# Substitutions in a nanobody against an Aeropyrum camini thioredoxin

The target is the thiol-disulfide isomerase and thioredoxin of Aeropyrum camini: MDGRMTKIVTAKDVKDVLRELDSSKKVVIDFWSPYCKPCEIIDKILLQLIESGECKDMTIIKVNAVETPEAILTFSVLGLPTLILYEDGKEKARFYGAKDVEEIKEMLKC

The starting nanobody, numbered sequentially along its chain: EVQLQASGGGLVQAGGSLRLSCAASRSLFRSFLNGWYRQAPGKQRELVASITIGGTALYPDSVKGRFAISRDNAENTVYLQMNSLKPEDTAVYYCNTLADGSRFFWGQGTQVTVSS

Folding the sequences together gives this model.
């Protein structure tokens, strides 16, 4: 799997998220909105960790809560930003609120 | 603690109309996204309308053209106008808000019953 890298997917609906949970071994769901300033920080940290190679072999699914409000119900999201780690289709961890780079690396097992 | 209260439900004949209101118990936050949801007996809660602070509204196909969400920024109140009601619209209706860009608050529900 030498060509495998972390990919970023933007969900258009809840079905997109569920499909990735079924097809990918390690998935991070990133709940955000354009009205959420801390979400910008989280997204930048995630991108930095991917580009540096520190976080590999995962799929990051970005879910815009304004465009896909049903996902808030499906995943019981209480606020933004929320990151949820799934491995083998099972939730392993979730974090809500502002986090620094070390907290995110620890959560994602990077 | 901030709570939202949905009101305006009741019993109505098919083809009729109702207007629901959603008001905060305290109005000390900016609402960036408001939603109306419903839950029929034995079913999961589902979205029926949402509106952004900028006025962009979204509706699922099941209610599009029949329901209209609006907000009164001065009163910090959100409305759901429901027209051409059908028995399948019978449910408890809930509202929520995305407060200050980061927190979701949910309201107590209001029952809507549509008789055939």
């Amino acid at each position: 799997m030498d060509g495998r890298m972390t990919k970023i997917v933007t969900a258009k609906d809840v079905k997109d998220v569920l499909r990735e949970l079924d097809s990918s071994k390690k998935v991070v769901i990133d709940f955000w909105s354009p009205y959420c300033k801390p979400c910008e920080i989280i997204d930048k940290i995630l991108l930095q960790l991917i580009e540096s190679g520190e976080c590999k072999d995962m799929t990051i699914i970005k879910v815009n809560a304004v465009e896909t409000p049903e996902a808030i119900l499906t995943f019981s999201v209480l606020g933004l930003p929320t990151l949820i780690l799934y491995e083998d289709g099972k939730e392993k961890a979730r974090f809500y609120g502002a986090k620094d780079v070390e907290e995110i690396k620890e959560m994602l097992k990077c | 603690e901030v709570q939202l209260q949905a009101s305006g439900g009741g019993l109505v004949q098919a083809g009729g109309s109702l207007r629901l209101s959603c008001a905060a118990s305290r109005s000390l936050f900016r609402s960036f996204l408001n939603g109306w949801y419903r839950q029929a007996p034995g079913k999961q809660r589902e979205l029926v309308a949402s509106i952004t602070i900028g006025g962009t509204a979204l509706y699922p196909d099941s209610v599009k053209g029949r329901f209209a969400i609006s907000r009164d920024n001065a009163e910090n109140t959100v409305y759901l106008q429901m027209n051409s009601l059908k028995p399948e619209d019978t449910a408890v209706y809930y509202c929520n808000t995305l407060a200050d860009g980061s927190r979701f608050f949910w309201g107590q529900g209001t029952q809507v019953t549509v008789s055939s």

All structures and outcomes here are a model's predictions, plausible but not verified by experiment.

## 1. What does leucine in place of the binder's Phe32 do?

The modelled interface deteriorates. Both side chains meet the target's Tyr35 from CDR1, but the shorter leucine may cover that ring less well. Elsewhere, the binder's Ser50 gains contact with the target's Pro69, while its Phe104 loses the target's Leu80.

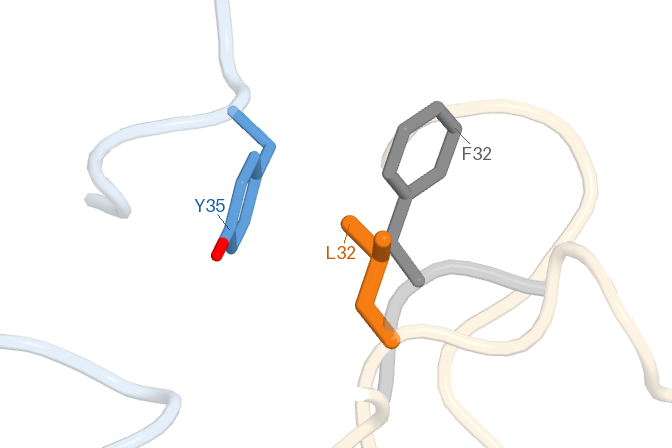
Leucine in place of Phe32 near Tyr35, with the old side chain gray, the new one orange and target residues blue. The close-ups each come from a single predicted structure, whose polar contacts are dashed; the text goes by what most predictions agree on, which may be fewer bonds.

## 2. How does the binder fare with threonine in place of Phe104?

The predicted loss is large, and the variant cannot be docked reliably. This CDR3 phenylalanine lies against the target's Ile72, Leu78, Gly79 and Leu80, with a backbone hydrogen bond to Leu78. Small, polar threonine probably cannot cover that hydrophobic patch.

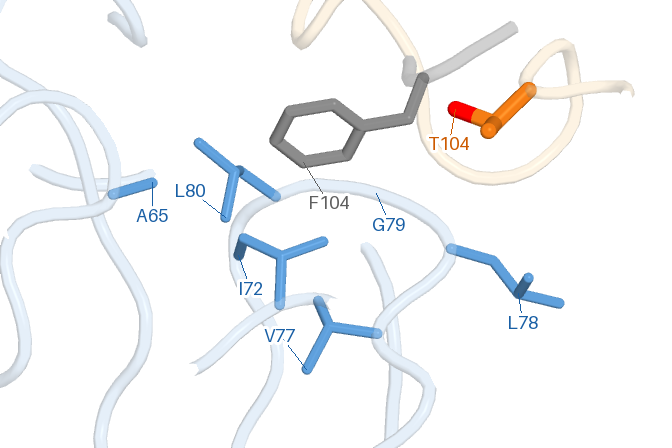
Threonine in place of Phe104, laid onto the earlier pose near Ile72, Leu78, Gly79 and Leu80.

## 3. What follows from lysine in place of the binder's Phe32?

Predicted binding is essentially unchanged, and the starting design remains the running best. Lysine keeps the contact with the target's Tyr35, perhaps through its long hydrocarbon stem. Given leucine's result, reach may matter more here than aromaticity.

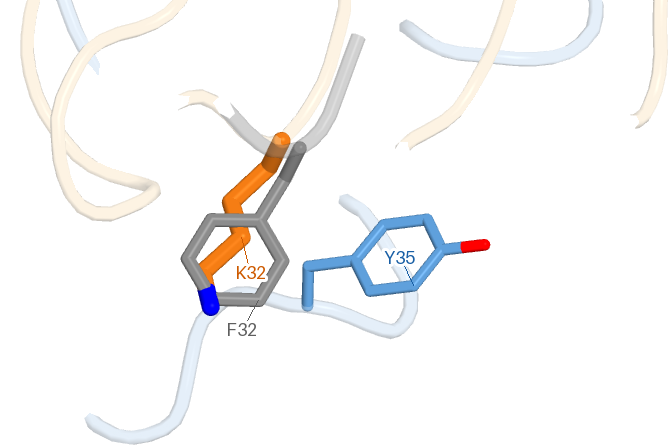
Lysine in place of Phe32, beside the target's Tyr35.

## 4. What happens with glycine in place of the binder's Leu33?

Predicted affinity is much lower, with no dependable binding position. In CDR1, Leu33 rests against the target's Val66. Glycine has no side chain to supply that hydrophobic contact and may also loosen the loop.

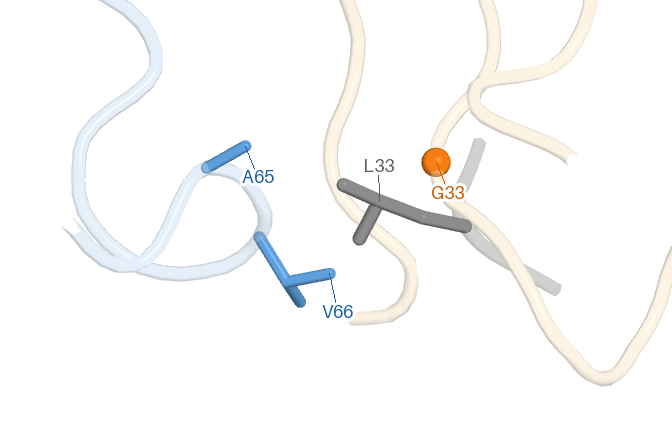
Glycine in place of Leu33, near the target's Ala65 and Val66.

## 5. What does tryptophan in place of the binder's Leu98 do?

The modelled interface deteriorates sharply, leaving the binder's placement uncertain. Leu98, in CDR3, only grazes the target's Leu80. A bulky double ring may crowd the interface or distort the loop.

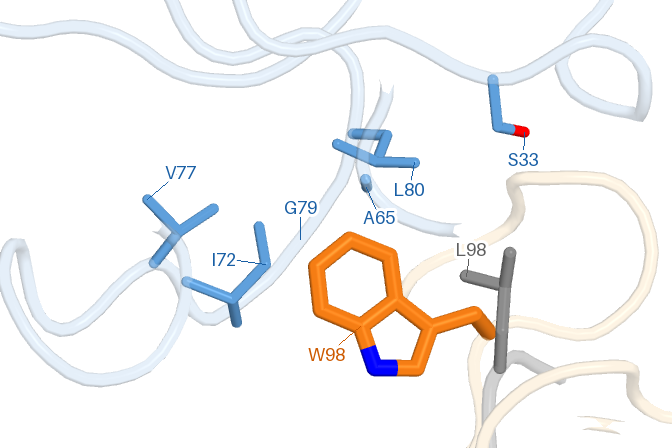
Tryptophan in place of Leu98, near the target's Ser33, Gly79 and Leu80.

## 6. How does the binder fare with phenylalanine in place of Leu33?

Predicted binding is far weaker, and no trustworthy arrangement emerges. Phenylalanine is hydrophobic too, but may not fit where leucine meets the target's Val66. Together with glycine, this suggests a narrow tolerance for size and shape.

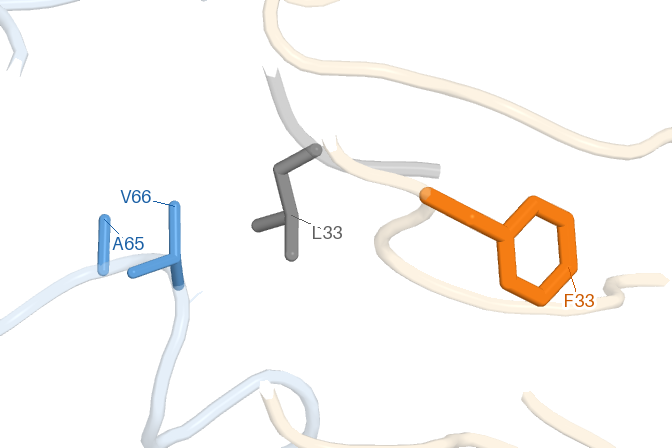
Phenylalanine in place of Leu33, near the target's Ala65 and Val66.

## 7. What follows from methionine in place of the binder's Gly101?

There is a large predicted loss, and the model cannot settle on a complex. Gly101 makes only marginal contact with the target's Leu80. CDR3 may need glycine's backbone freedom here, or simply lack room for a side chain.

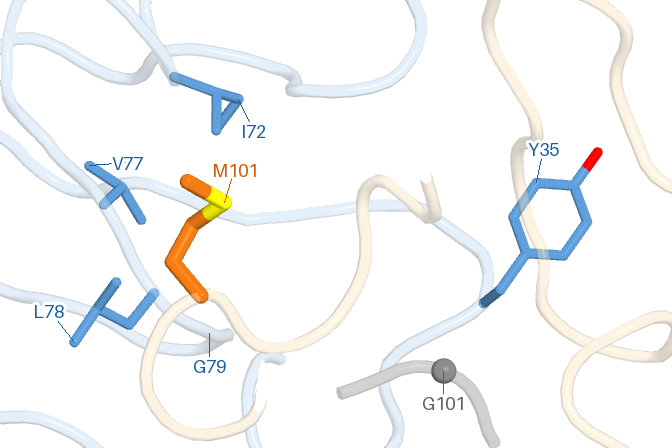
Methionine in place of Gly101, laid onto the earlier pose near Tyr35, Leu78 and Gly79.

## 8. What happens with methionine in place of the binder's Ser102?

The modelled interface improves, and this variant becomes the running best. Serine, in CDR3, touches the target's Leu80 and forms a backbone hydrogen bond with it. Methionine keeps both interactions and also reaches the target's Tyr35 and Cys36, plausibly burying more nonpolar surface. The binder's Gly101 gains a backbone hydrogen bond to the target's Tyr96.

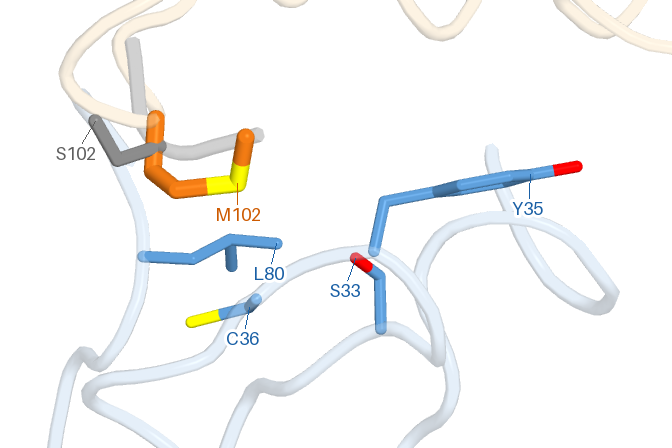
Methionine in place of Ser102, among the target's Ser33, Tyr35, Cys36 and Leu80.

## 9. What does proline in place of the binder's Ile53 do?

Predicted affinity is much lower. Proline keeps this CDR2 position's contact with the target's Tyr35 and adds Val66. However, the binder's Met102 trades the target's Tyr35 and Cys36 for Pro38, and Gly101 loses its hydrogen bond. Proline's rigid backbone may shift how the binder sits.

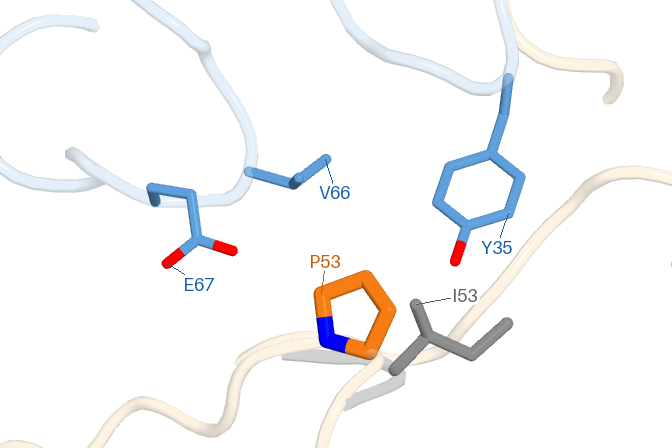
Proline in place of Ile53 near Tyr35, Val66 and Glu67, with the old binder laid onto the new pose.

## 10. How does the binder fare with lysine in place of Leu33?

A large predicted loss follows. Lysine still touches the target's Val66 and even hydrogen-bonds to its backbone, but the binder's Met102 and Gly101 suffer the same changes as in the proline variant. One hydrogen bond probably cannot repay putting a charge where leucine fits.

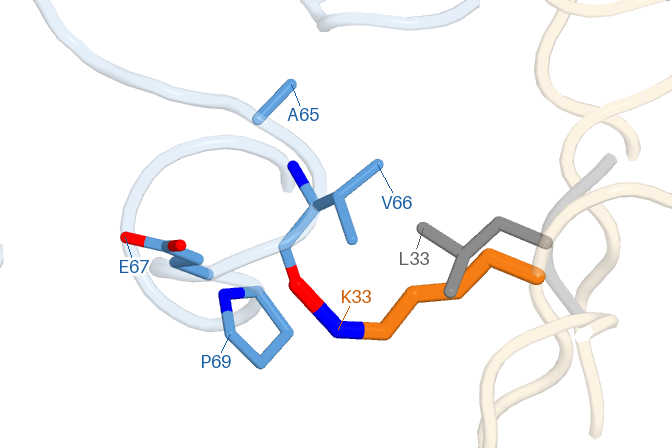
Lysine in place of Leu33, near the target's Ala65, Val66, Glu67 and Pro69.

## 11. What follows from lysine in place of the binder's Leu98?

Predicted binding is much weaker, with no reliable docking. In the running best, Leu98 only brushes the target's Ser33 and Leu80, so contacts explain little. A long, charged side chain may be hard to accommodate where compact leucine sits.

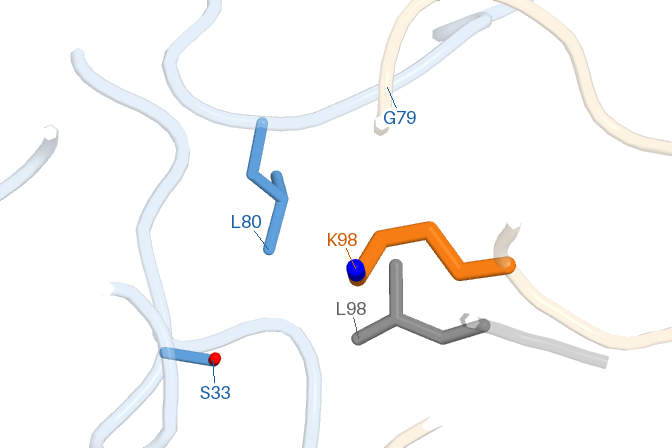
Lysine in place of Leu98, laid onto the earlier pose near Ser33, Gly79 and Leu80.

## 12. What happens with tyrosine in place of the binder's Phe104?

This brings a predicted gain and is carried forward alongside Met102. The ring still covers the target's Ile72, Leu78, Gly79 and Leu80, and the backbone bond to Leu78 survives, though contact with Val77 goes. Elsewhere, the binder's Thr52 gains the target's Tyr35, while Met102 loses it and Gly101 loses its hydrogen bond. These mixed changes do not clearly explain the gain.

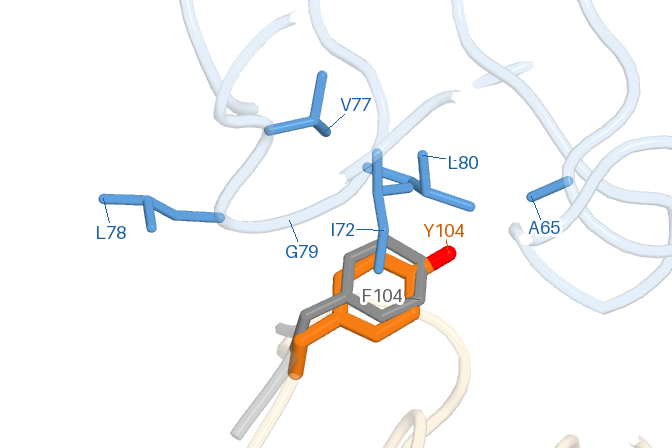
Tyrosine in place of Phe104, near the target's Ile72, Val77, Leu78, Gly79 and Leu80.

## 13. What does aspartate in place of the binder's Thr52 do?

Predicted affinity is higher, so Asp52 joins the running best. Aspartate keeps this CDR2 position's contacts with the target's Tyr35 and Val66 and adds a hydrogen bond to Tyr35, a likely source of the gain. The binder's Gly101 also recovers its bond to the target's Tyr96, and Met102 leaves Pro38 for Cys36 and Leu80.

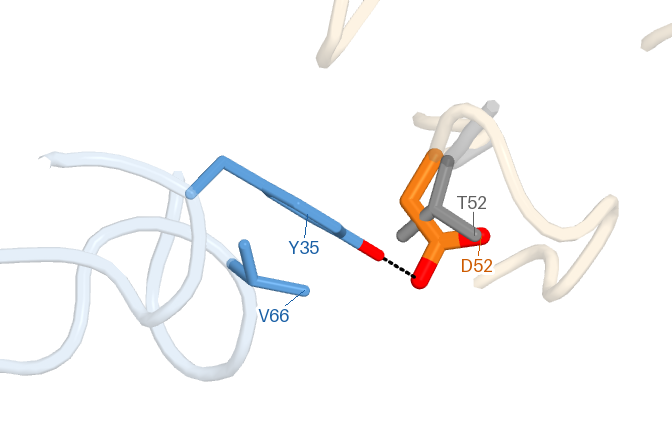
Aspartate in place of Thr52, beside the target's Tyr35 and Val66.

## 14. How does the binder fare with glutamine in place of Met102?

The modelled interface deteriorates greatly. The backbone bond to the target's Leu80 holds, but glutamine lies against Pro38 instead of Tyr35, Cys36 and Leu80, and the binder's Gly101 loses its bond to Tyr96. A polar amide probably suits this largely nonpolar surface poorly.

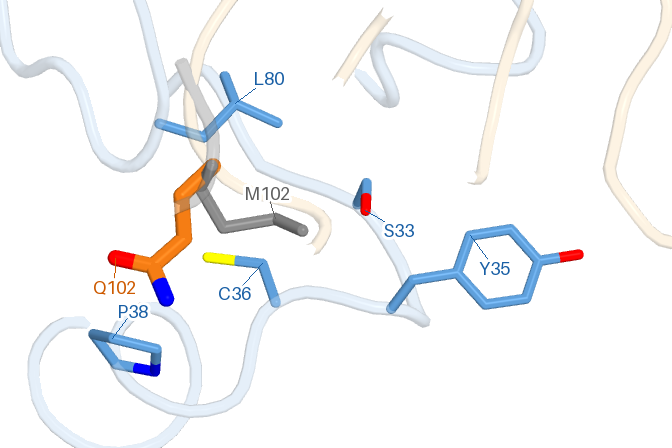
Glutamine in place of Met102, near the target's Tyr35, Cys36, Pro38 and Leu80.

## 15. What follows from valine in place of the binder's Met102?

Predicted binding stays about level, and the running best keeps methionine. Like glutamine, valine retains the backbone bond to the target's Leu80 and swaps methionine's other contacts for Pro38. But it is nonpolar, and its backbone takes over Gly101's hydrogen bond to the target's Tyr96; either could explain the difference.

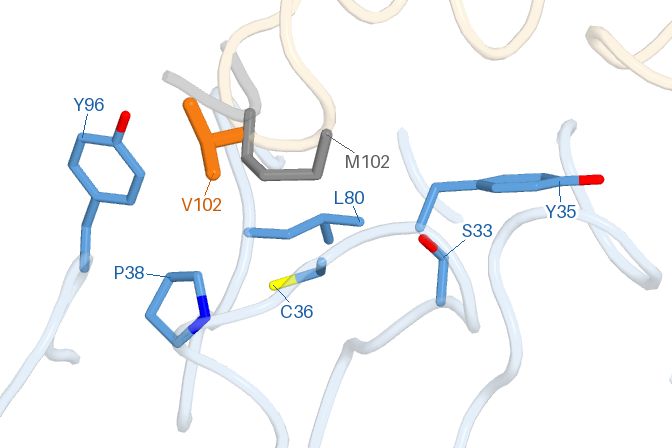
Valine in place of Met102, near the target's Tyr35, Pro38, Leu80 and Tyr96.

## 16. What happens with methionine in place of the binder's Leu98?

Predicted affinity is lower. Leu98 now sits against the target's Leu80, as does methionine, but in the variant the binder's Tyr104 loses contact with Leu80. Methionine does less harm than tryptophan or lysine, yet leucine's branched shape may support the surrounding packing better.

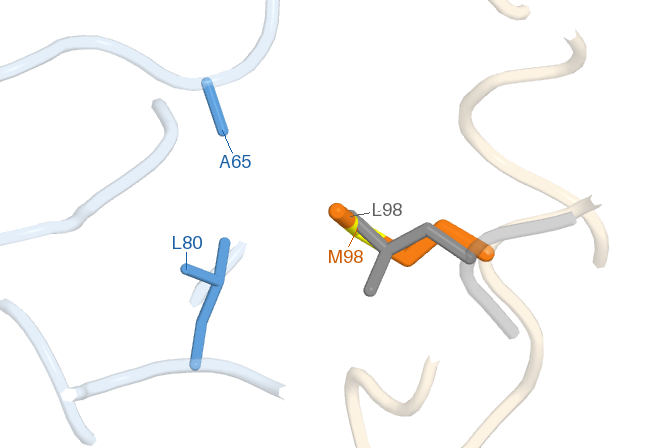
Methionine in place of Leu98, near the target's Ala65 and Leu80.

## 17. What does tyrosine in place of the binder's Ile53 do?

The result is a large predicted loss. Contact with the target's Tyr35 persists, but the binder's Asp52 loses its hydrogen bond to that residue. In the framework, Tyr37 loses a hydrogen bond to the target's Pro69 backbone, and Arg45 parts from the target's Leu73. Like proline, the bulky ring may disturb how the whole binder sits.

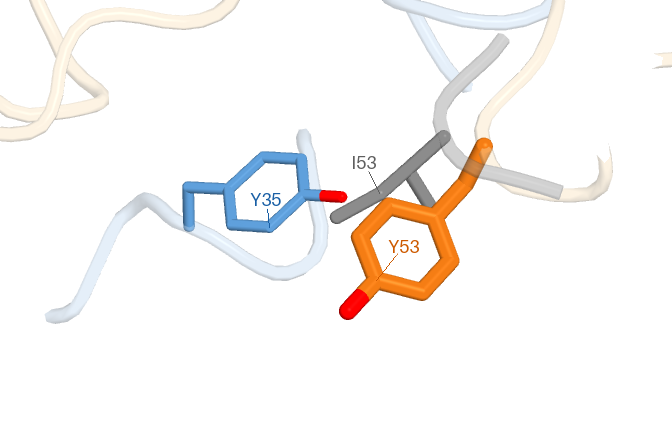
Tyrosine in place of Ile53 near Tyr35, with the old binder laid onto the new pose.

## What the predictions favor

The best design overall carries Asp52, Met102 and Tyr104. Its interface is modelled with confidence, and its predicted binding is far stronger than at the start.

Its sequence is: EVQLQASGGGLVQAGGSLRLSCAASRSLFRSFLNGWYRQAPGKQRELVASIDIGGTALYPDSVKGRFAISRDNAENTVYLQMNSLKPEDTAVYYCNTLADGMRYFWGQGTQVTVSS

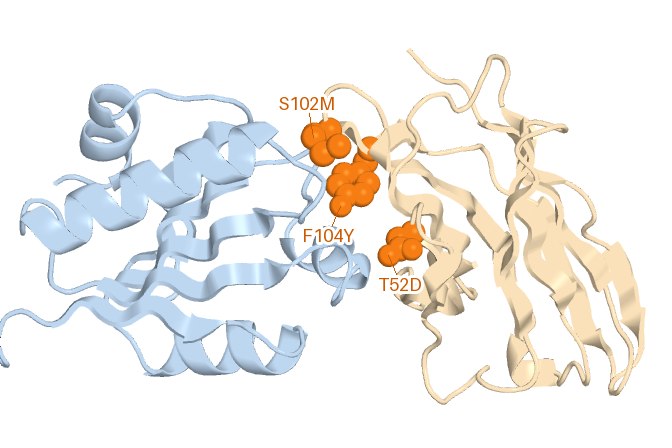
The final complex, with the target pale blue, the binder pale orange and side chains that differ from the start as orange spheres.

Along the target's Leu78 to Leu80 loop, the predictions favor backbone hydrogen bonds from binder positions 102 and 104. Position 104 does best with an aromatic ring, tyrosine ahead of phenylalanine, and 102 with nonpolar methionine or valine. Nearby, Leu98 and Gly101 are best retained.

Around the target's Tyr35 and Val66, the model prefers a hydrogen-bonding aspartate at binder position 52, branched aliphatic side chains at Leu33 and Ile53, and phenylalanine or lysine at 32. The binder's framework residues Tyr37, Arg45, Leu47 and Trp106 meet the target's helix at Pro69, Glu70 and Leu73, though none was varied.

The predictions argue against threonine at 104, glutamine at 102, methionine at 101, proline or tyrosine at 53, and added bulk or charge at 33 and 98. They also disfavor shrinking position 33 to glycine or 32 to leucine.